Edits to a nanobody modelled against UPF0235 protein VR73_04485

The target is UPF0235 protein VR73_04485 from Gammaproteobacteria. Its site spans a face of strands, the neighbouring loops and a short helical stretch. All structures and binding outcomes here are computed, not measured in the laboratory.

Target sequence: MYRASDTQTVSFVATDRGNLLLHCHIQPKASRDAIVGIHDGRLKVQVASPPLDGKANEQLIRFLAKTLGVAKSRVTLVRGHSSRFKTLLIDGLDRLPDDFPCQP

Starting nanobody (VHH), 117 residues: QVQLQESGGGLVQPGGSLRLSCAASGFTISSASNRWYRQAPGEEREFVAFISSGGGSTNYADSVKGRFTISRDNGKNTLYLQMNSLKPEDTAVYFCVAGEKRGSDSWGQGTQVTVSS

Predicted starting complex, target first:
């Protein structure tokens, strides 16, 4: 009775009991902060920050909060602190805004 | 005045347990999400645990999942971190963080946890 398909796609966004999780691939040292597409189930995000220490993470959090229209305190980096593959939790958001640059 | 006061840190042997407390004053701790971070000497600050404003959702760093539990007592306006099966790698200053409705974060001063034989 196995019915799962190995072609089932994984979205860059998931829900977690009234919160969103965004699965991102971060490209630092860009000229601007920007969402630039989806690749391998991750939202590709450029940040205009050197790839030094935690400043890129802070810039990412500020950028995503602004893009989502939520207070910065509602955005938490929960996985990938030292990795280009990061997961951010958005407290109290149940879906992406209609004007979000990429939709799943 | 918004303030967060951590307590409960100390010296503990590997395999031991500690419970950290973070008492909030000047605001309601459950009005936004709450988090614990830690910072070892010479390292960047690292996410440890998250609890949603409603308390229905928690999330943990992979390095602590299964060993640490975040919780909150809204009646005492206090955030907790129960730390079990402590390892030397858990040695750090631990910070509690609370969001505010205005969108800025409030940070505690930190409490030292040292895991050493």
């Amino acid at each position: 009775m196995y019915r799962a398909s190995d072609t089932q796609t994984v979205s860059f966004v998931a829900t977690d009991r009234g919160n969103l999780l965004l699965h991102c691939h971060i490209q630092p040292k860009a000229s601007r902060d920007a969402i630039v597409g989806i690749h391998d189930g991750r939202l590709k995000v450029q940040v205009a920050s050197p790839p030094l220490d935690g400043k890129a993470n802070e810039q990412l959090i500020r950028f995503l909060a602004k893009t989502l229209g939520v207070a910065k305190s509602r955005v938490t980096l929960v996985r990938g602190h030292s990795s280009r593959f990061k997961t951010l939790l958005i407290d109290g958001l149940d879906r992406l805004p209609d004007d979000f640059p990429c939709q799943p | 005045q918004v303030q967060l006061q951590e307590s409960g840190g100390g010296l503990v042997q590997p395999g031991g347990s500690l419970r950290l407390s973070c008492a909030a004053s000047g605001f309601t701790i459950s009005s936004a999400s709450n988090r614990w971070y830690r910072q070892a000497p010479g390292e960047e600050r690292e996410f440890v645990a998250f609890i949603s404003s409603g308390g229905g959702s928690t999330n943990y760093a992979d390095s602590v999942k299964g060993r640490f539990t975040i919780s909150r007592d809204n009646g005492k306006n206090t955030l907790y971190l129960q730390m079990n099966s402590l390892k030397p790698e858990d040695t750090a200053v631990y910070f509690c963080v609370a969001g505010e409705k205005r969108g800025s974060d409030s940070w505690g001063q930190g409490t030292q946890v040292t895991v050493s034989s």

Numbering is sequential along each chain rather than by an antibody scheme. In the starting model, the binder's CDR2 lies across target Asp16, Arg17, Asn19, Leu89 and Asp91, and its CDR3 meets target Ser73. From the framework, Phe47 rests on target Thr76 and Val78, and Asp62 forms a salt bridge with target Arg79. Each trial edits the best design so far, initially this one.

Trial 1. Changing arginine 35 to lysine in CDR1 and phenylalanine 50 to valine in CDR2 is predicted to favor complex formation strongly. Lys35 keeps arginine's packing on target Thr76 and adds a hydrogen bond to the target's Ser73 backbone. Phe50 lay against target Leu89 and Asp91, whereas Val50 lies against Leu89 and Thr76. Binder Ser53 now hydrogen-bonds to target Asp91, while some framework contacts are lost. The smaller side chains may let the binder settle more closely against the strands. Both edits are carried forward.

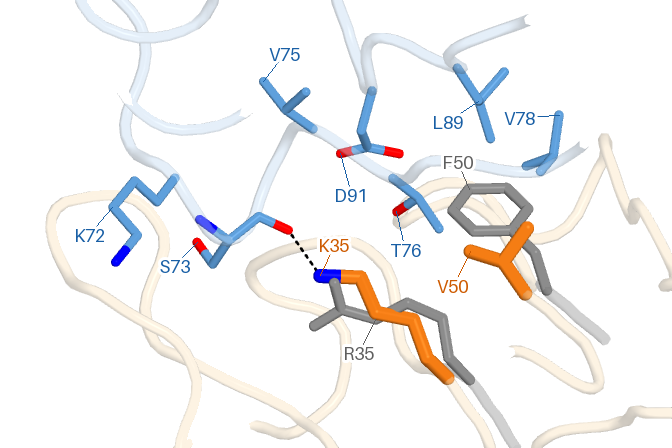
Arginine 35 to lysine and phenylalanine 50 to valine near target Ser73, Thr76, Leu89 and Asp91, with old side chains gray, new ones orange and target residues blue. Dashes in these pictures mark polar contacts in a single prediction; the text counts only contacts that most of the models share.

Trial 2. Changing serine 53 to arginine in CDR2 and serine 104 to threonine in CDR3 makes the predicted binding far worse. Ser53 hydrogen-bonded to target Asp91 through both backbone and side chain, while Ser104 had no stable contact. The variant cannot be placed reliably on the target, although arginine could in principle pair with an aspartate. Neither edit is kept.

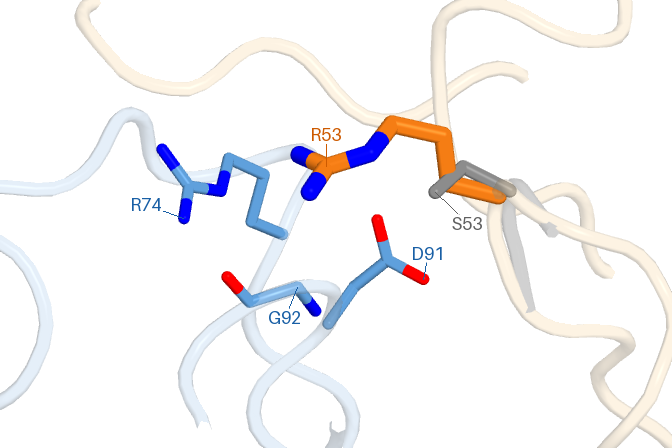
Serine 53 to arginine near target Arg74, Asp91 and Gly92, with the variant laid onto the earlier design's pose.

Trial 3. With serine 53 to methionine alone, the binder is expected to grip the target far less well. Again no dependable binding arrangement emerges. Methionine lacks the hydroxyl that bonded to target Asp91 and, like arginine, is much longer than serine, which suggests that this position needs a small polar residue. Ser53 stays.

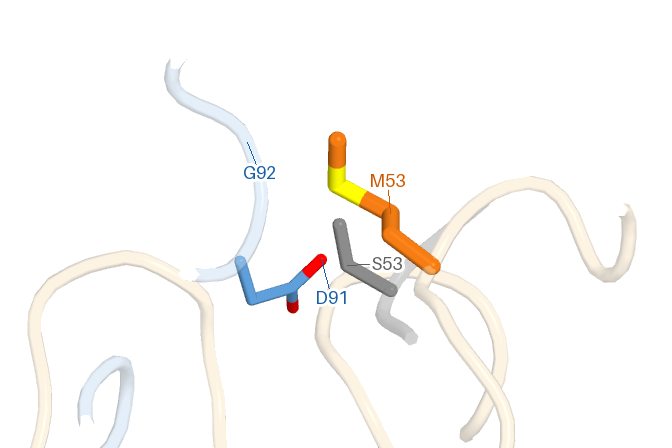
Serine 53 to methionine near target Asp91 and Gly92.

Trial 4. The pairing of lysine 35 to glutamine with glycine 99 to aspartate in CDR3 seems to hurt modelled binding severely. The variant's position on the target is uncertain. Glutamine is shorter than the lysine that reached the target's Ser73 backbone, and aspartate adds bulk and charge where Gly99 only brushed that serine. Either could be responsible, and both are dropped.

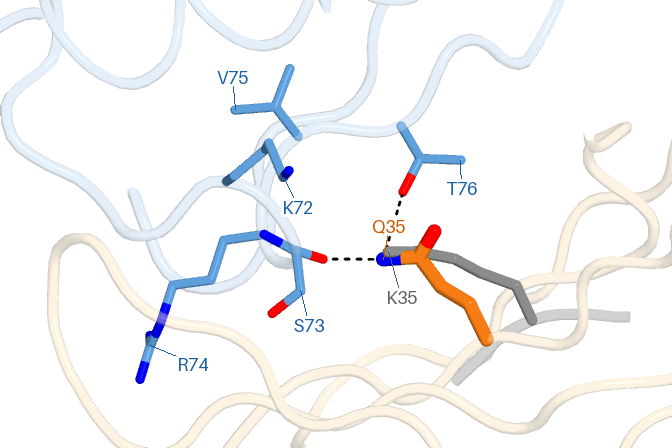
Lysine 35 to glutamine near target Ser73, Arg74 and Thr76.

Trial 5. The lysine 35 to arginine mutant is predicted to bind less avidly than the best design so far. Arg35 still rests on target Thr76 but loses the hydrogen bond to the target's Ser73 backbone, and binder Glu44 loses its bond to target Gly54. This reversal shows that lysine contributes to the gain in trial 1, perhaps because its compact tip fits better. Lys35 stays.

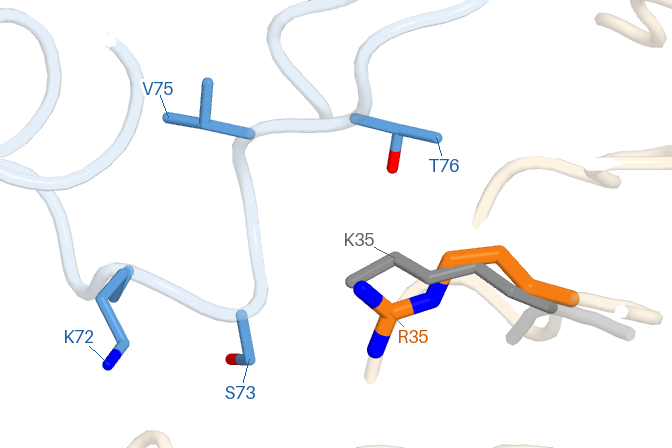
Lysine 35 to arginine near target Ser73 and Thr76.

Trial 6. Serine 104 to alanine is predicted to leave complex formation essentially unaffected. Neither residue holds a lasting contact with the target, so the hydroxyl at this CDR3 position appears to contribute little. The edit is not adopted.

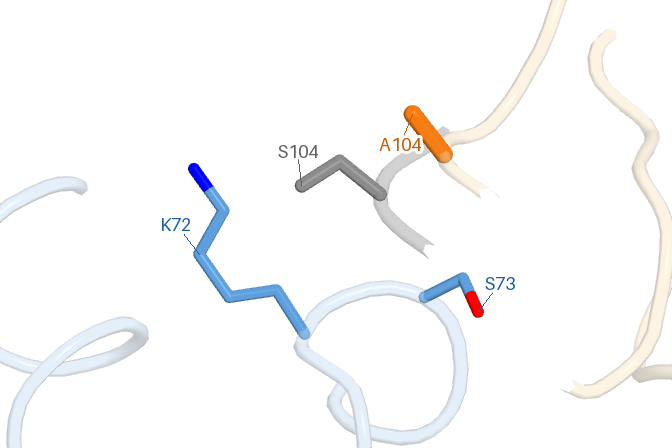
Serine 104 to alanine near target Lys72 and Ser73.

Trial 7. Changing serine 104 to aspartate and aspartate 105 to asparagine, both in CDR3, makes the predicted binding far better. Asp104 forms a salt bridge with target Lys72, and Asn105 packs against target Ser73 as the aspartate did. Binder Gly103 gains a backbone-to-backbone hydrogen bond with that serine, and binder Lys101 settles against target Arg74 despite their like charges. Shifting the negative charge by one position plausibly anchors the loop on the helix, though the edits are not tested separately. Both are carried forward.

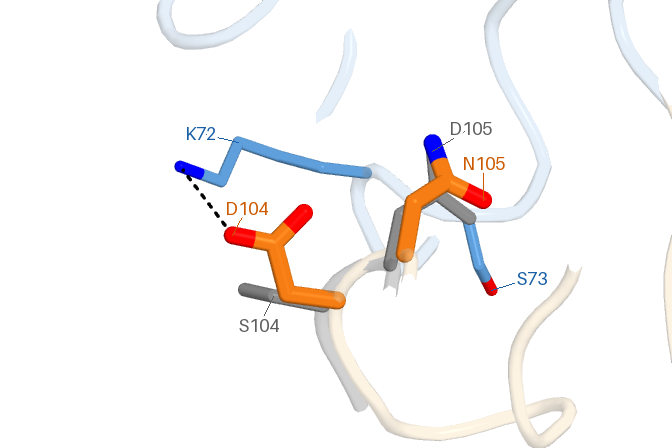
Serine 104 to aspartate and aspartate 105 to asparagine near target Lys72 and Ser73.

Trial 8. With lysine 101 to leucine and glycine 103 to tyrosine in CDR3, the modelled grip is far weaker. The binder sits differently on the target. Leu101 lacks lysine's contact with target Arg74, and Tyr103 trades glycine's backbone bonding with target Ser73 for packing and a hydrogen bond at target Gly69. The ring may be too large for the earlier arrangement. Neither edit is kept.

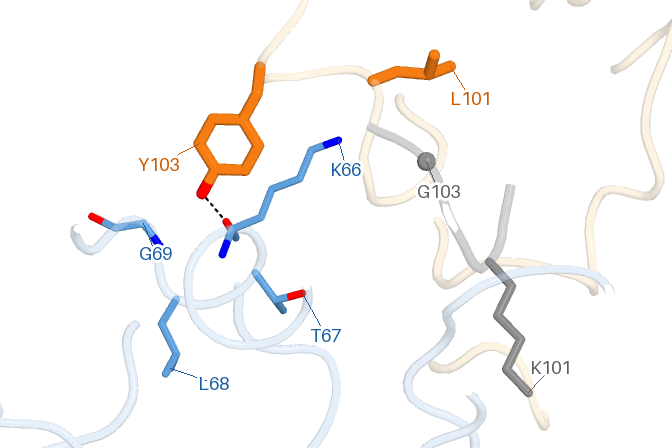
Lysine 101 to leucine and glycine 103 to tyrosine near target Lys66, Thr67, Leu68 and Gly69, with the old binder laid onto the new pose.

Trial 9. Glycine 103 to aspartate alone appears to hurt predicted binding. The backbone of Asp103 still bonds to target Ser73, but the backbone-to-backbone link is gone, and binder Ala32 no longer rests on that serine. Together with the tyrosine variant, this suggests that the loop needs glycine's small size or flexibility to approach the helix. Gly103 stays.

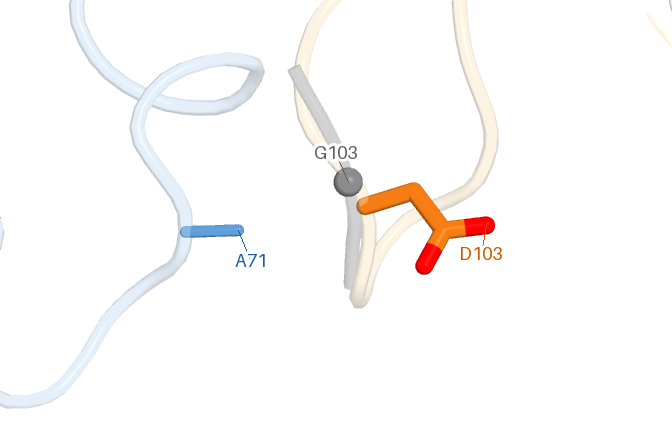
Glycine 103 to aspartate near target Ala71.

Trial 10. The mutant combining lysine 101 to methionine and arginine 102 to lysine is expected to bind less avidly. Lys101 packed against target Arg74, whereas Met101 only grazes target Ala71, Ser73 and Arg74. Either residue at 102 just brushes target Ala71. Binder Gly103 also loses its backbone-to-backbone bond with target Ser73, so relief of the charge repulsion apparently does not make up for a looser loop. Both edits are dropped.

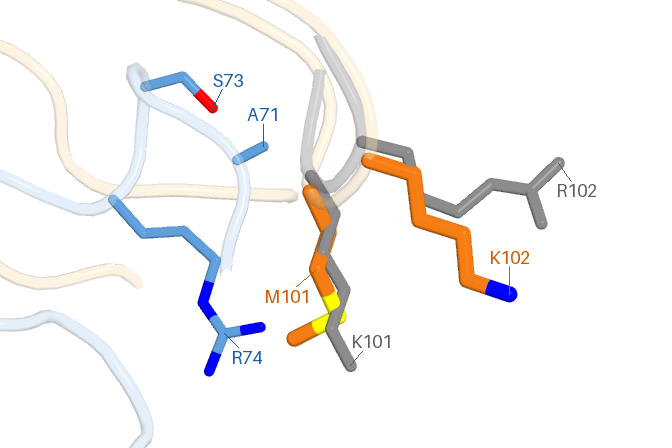
Lysine 101 to methionine and arginine 102 to lysine near target Ala71, Ser73 and Arg74.

Trial 11. Relative to the best design so far, glycine 54 to asparagine in CDR2 is predicted to favor complex formation. Glycine had no stable contact, while the asparagine amide hydrogen-bonds to the backbone of target Arg17. Binder Ser52 and Ser57 gain bonds to target Asn19, and Ser57 also reaches the target's Asp16 backbone. The added link seems to organize a polar network along this edge of the site. Asn54 is carried forward.

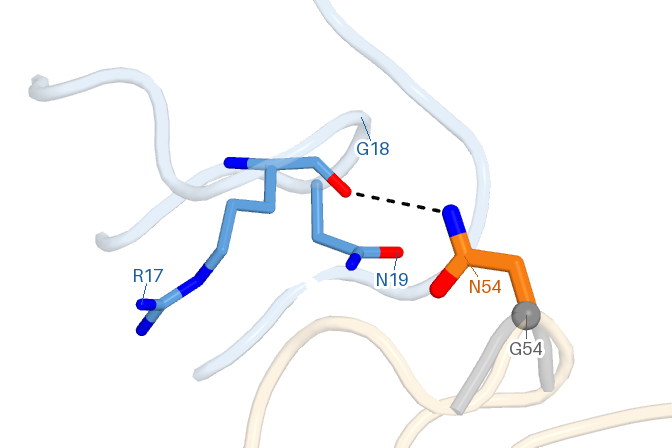
Glycine 54 to asparagine near target Arg17, Gly18 and Asn19.

Trial 12. Changing alanine 32 to proline in CDR1 and asparagine 59 to serine in CDR2 makes the computed binding worse. Pro32 extends alanine's packing on target Ser73 to Arg74, and Ser59 keeps the contact with target Val78. However, binder Ser33 loses its bond to the target's Ser73 backbone, and binder Lys101 leaves target Arg74. The rigid proline may displace its neighbours, but its effect is not isolated. Neither edit is kept.

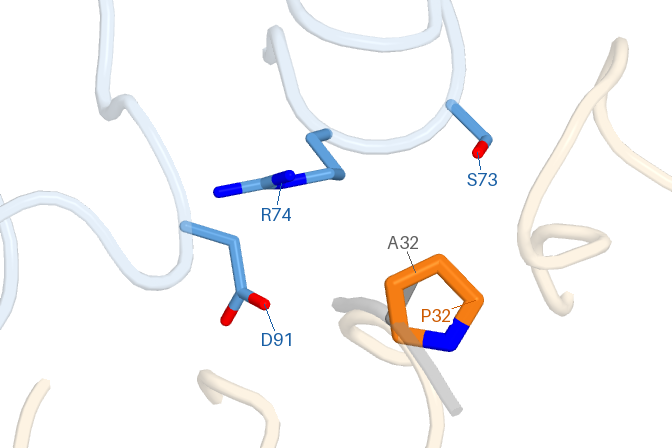
Alanine 32 to proline near target Ser73, Arg74 and Asp91.

Trial 13. With serine 33 to lysine in CDR1 and serine 52 to threonine in CDR2, the predicted grip is far weaker. Lys33 gives up serine's bond to the target's Ser73 backbone and instead bonds to target Thr76 and the backbones of Arg74 and Leu89. Thr52 keeps the bond to target Asn19 and adds packing there and on Leu89. Binder Ala32 and Lys35 both lose hold of target Ser73, and binder Val50 leaves target Thr76. The new contacts seem a poor exchange for these, and both edits are dropped.

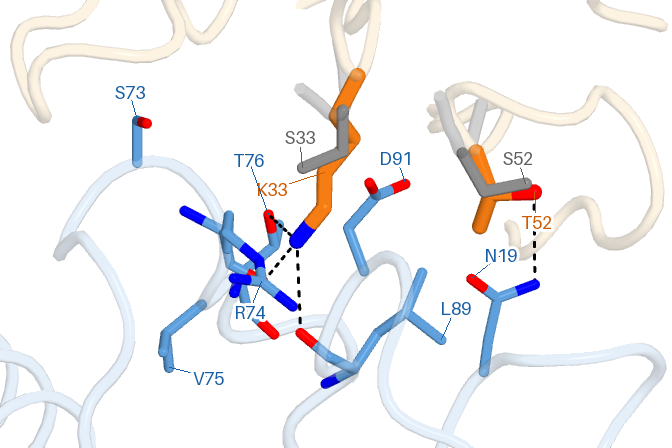
Serine 33 to lysine and serine 52 to threonine near target Asn19, Ser73, Arg74, Thr76, Leu89 and Asp91.

Trial 14. Serine 57 to tyrosine in CDR2 looks roughly neutral for predicted binding. Serine's hydrogen bonds to target Asp16 and Asn19 give way to ring packing on target Asp16, Leu21 and Leu89. Binder Ser33 gains a bond to target Thr76, while binder Ser52 and Asn59 lose their contacts. Nonpolar packing apparently about offsets the lost polar links. Ser57 stays.

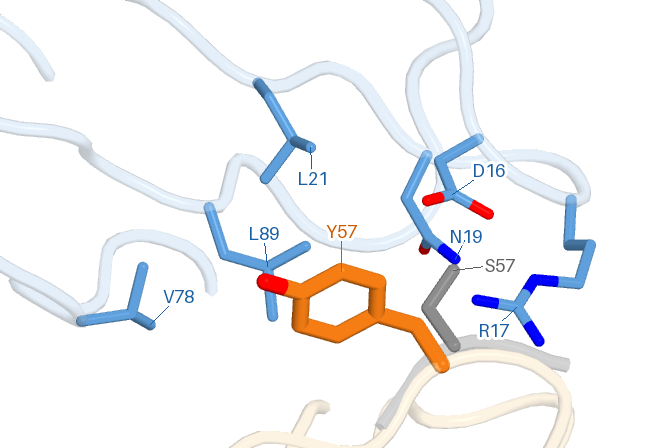
Serine 57 to tyrosine near target Asp16, Asn19, Leu21 and Leu89.

Trial 15. The mutant with asparagine 54 to arginine and asparagine 105 to aspartate is predicted to bind far less avidly. Arg54 finds no stable partner in place of the target's Arg17 backbone, and the bonds that binder Ser52 and Ser57 gained in trial 11 disappear. Asp105 still rests on target Ser73. The disrupted CDR2 network is a plausible cause, though the added charge in CDR3 may also matter. Neither edit is kept.

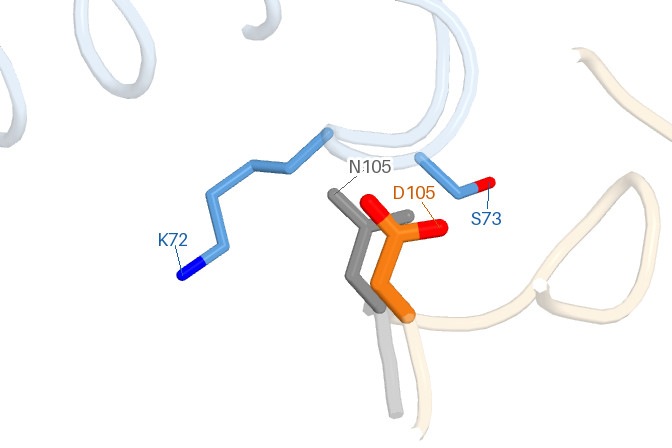
Asparagine 105 to aspartate near target Lys72 and Ser73.

Trial 16. Changing valine 50 to tryptophan and arginine 102 to tyrosine is predicted to disfavor complex formation. Trp50 keeps valine's packing on target Thr76 and Leu89 and extends to Asn19 and Asp91, while Tyr102, like arginine, only skims target Ala71. Binder Ser33 and Asn59 gain contacts, but binder Ser52, Asn54 and Ser57 lose bonds to target Asn19, Arg17 and Asp16, respectively. The large ring may push CDR2 out of position. Both edits are dropped.

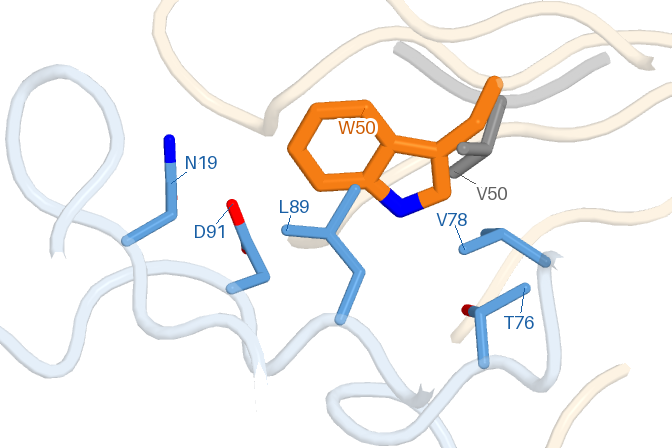
Valine 50 to tryptophan near target Asn19, Thr76, Leu89 and Asp91.

Trial 17. Changing alanine 32 to threonine and serine 57 to aspartate makes the modelled binding far worse. Thr32 only grazes target Ser73, where alanine packed, and binder Lys101 slips off target Arg74. Asp57 loses serine's bonds to target Asp16 and Asn19 and places a negative charge beside Asp16. That repulsion probably contributes, alongside the looser contact with the helix. Neither edit is kept.

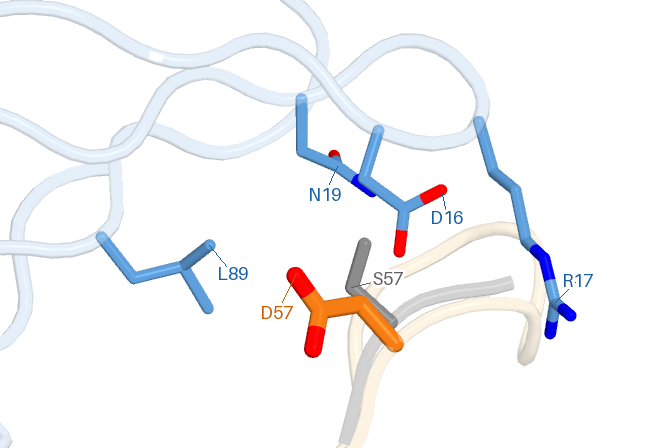
Serine 57 to aspartate near target Asp16, Arg17 and Asn19.

Trial 18. With serine 33 to aspartate and lysine 101 to tryptophan, the binder is expected to grip far less well. No trustworthy placement is found. Ser33 bonded to the target's Ser73 backbone and lay against target Asp91, which could repel an aspartate. Tryptophan may be too bulky where Lys101 met target Arg74. The effects cannot be separated, and both edits are dropped.

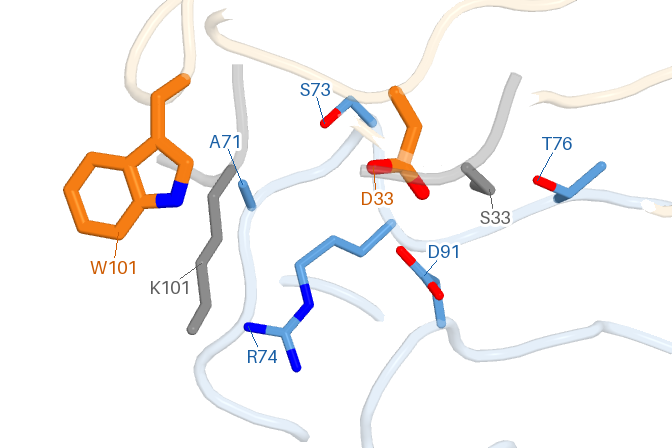
Serine 33 to aspartate and lysine 101 to tryptophan near target Ser73, Arg74 and Asp91.

Trial 19. Lysine 35 to arginine, now alongside Asn54, Asp104 and Asn105, again seems to hurt predicted binding. This time Arg35 keeps the bond to the target's Ser73 backbone and adds bonds to target Thr76 and the Val75 backbone, so its own contacts do not explain the result. Binder Gly103 loses its backbone-to-backbone bond with target Ser73. As in trial 5, the larger tip may disturb contacts elsewhere. Lys35 stays.

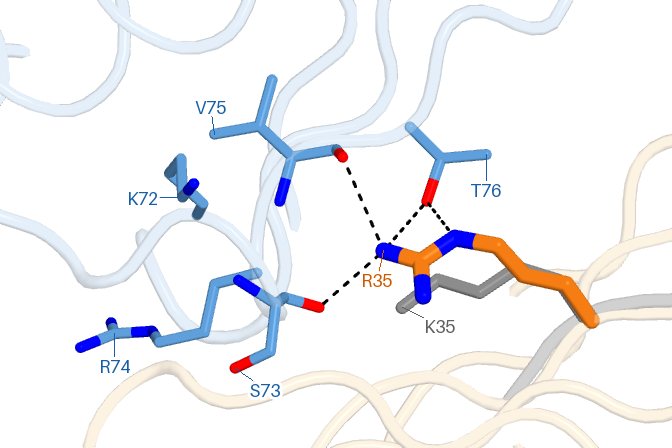
Lysine 35 to arginine near target Ser73, Val75 and Thr76.

The best design overall comes from trial 11 and differs from the start at Lys35, Val50, Asn54, Asp104 and Asn105. Its interface is modelled with confidence, and it is predicted to bind far better than the starting nanobody.

Final sequence: QVQLQESGGGLVQPGGSLRLSCAASGFTISSASNKWYRQAPGEEREFVAVISSNGGSTNYADSVKGRFTISRDNGKNTLYLQMNSLKPEDTAVYFCVAGEKRGDNSWGQGTQVTVSS

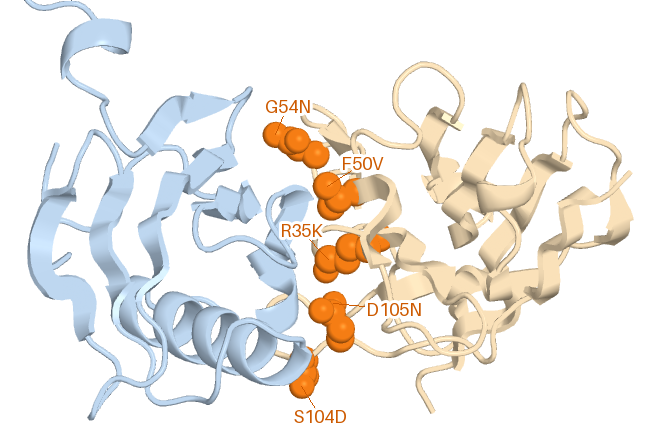
The whole final complex, with the target pale blue, the binder pale orange and the side chains that differ from the start as orange spheres.

The predictions favor a binder that closely surrounds target Ser73, using small residues at 32 and 33, lysine rather than arginine at 35, and glycine at 103. On the same helix, they favor an aspartate at 104 facing target Lys72, introduced together with a neutral asparagine at 105, and a lysine at 101 lying against target Arg74. Across the strands, compact Val50 and framework Phe47 cover target Thr76, Val78 and Leu89, while Asp62 pairs with target Arg79. In CDR2, short polar side chains are preferred: Ser53 for target Asp91, Asn54 for the target's Arg17 backbone, and Ser52 and Ser57 for target Asn19 and Asp16, although tyrosine is tolerated at 57.

Single edits argue against methionine at 53, aspartate at 103 and arginine at 35. Less directly, combined edits argue against large side chains at 33, 50, 53, 54 and 103, hydrophobic replacements at 101, and acidic residues facing target Asp16 or Asp91. Added contacts tend not to improve predicted binding when they cost the hydrogen bonds around target Ser73 or along CDR2.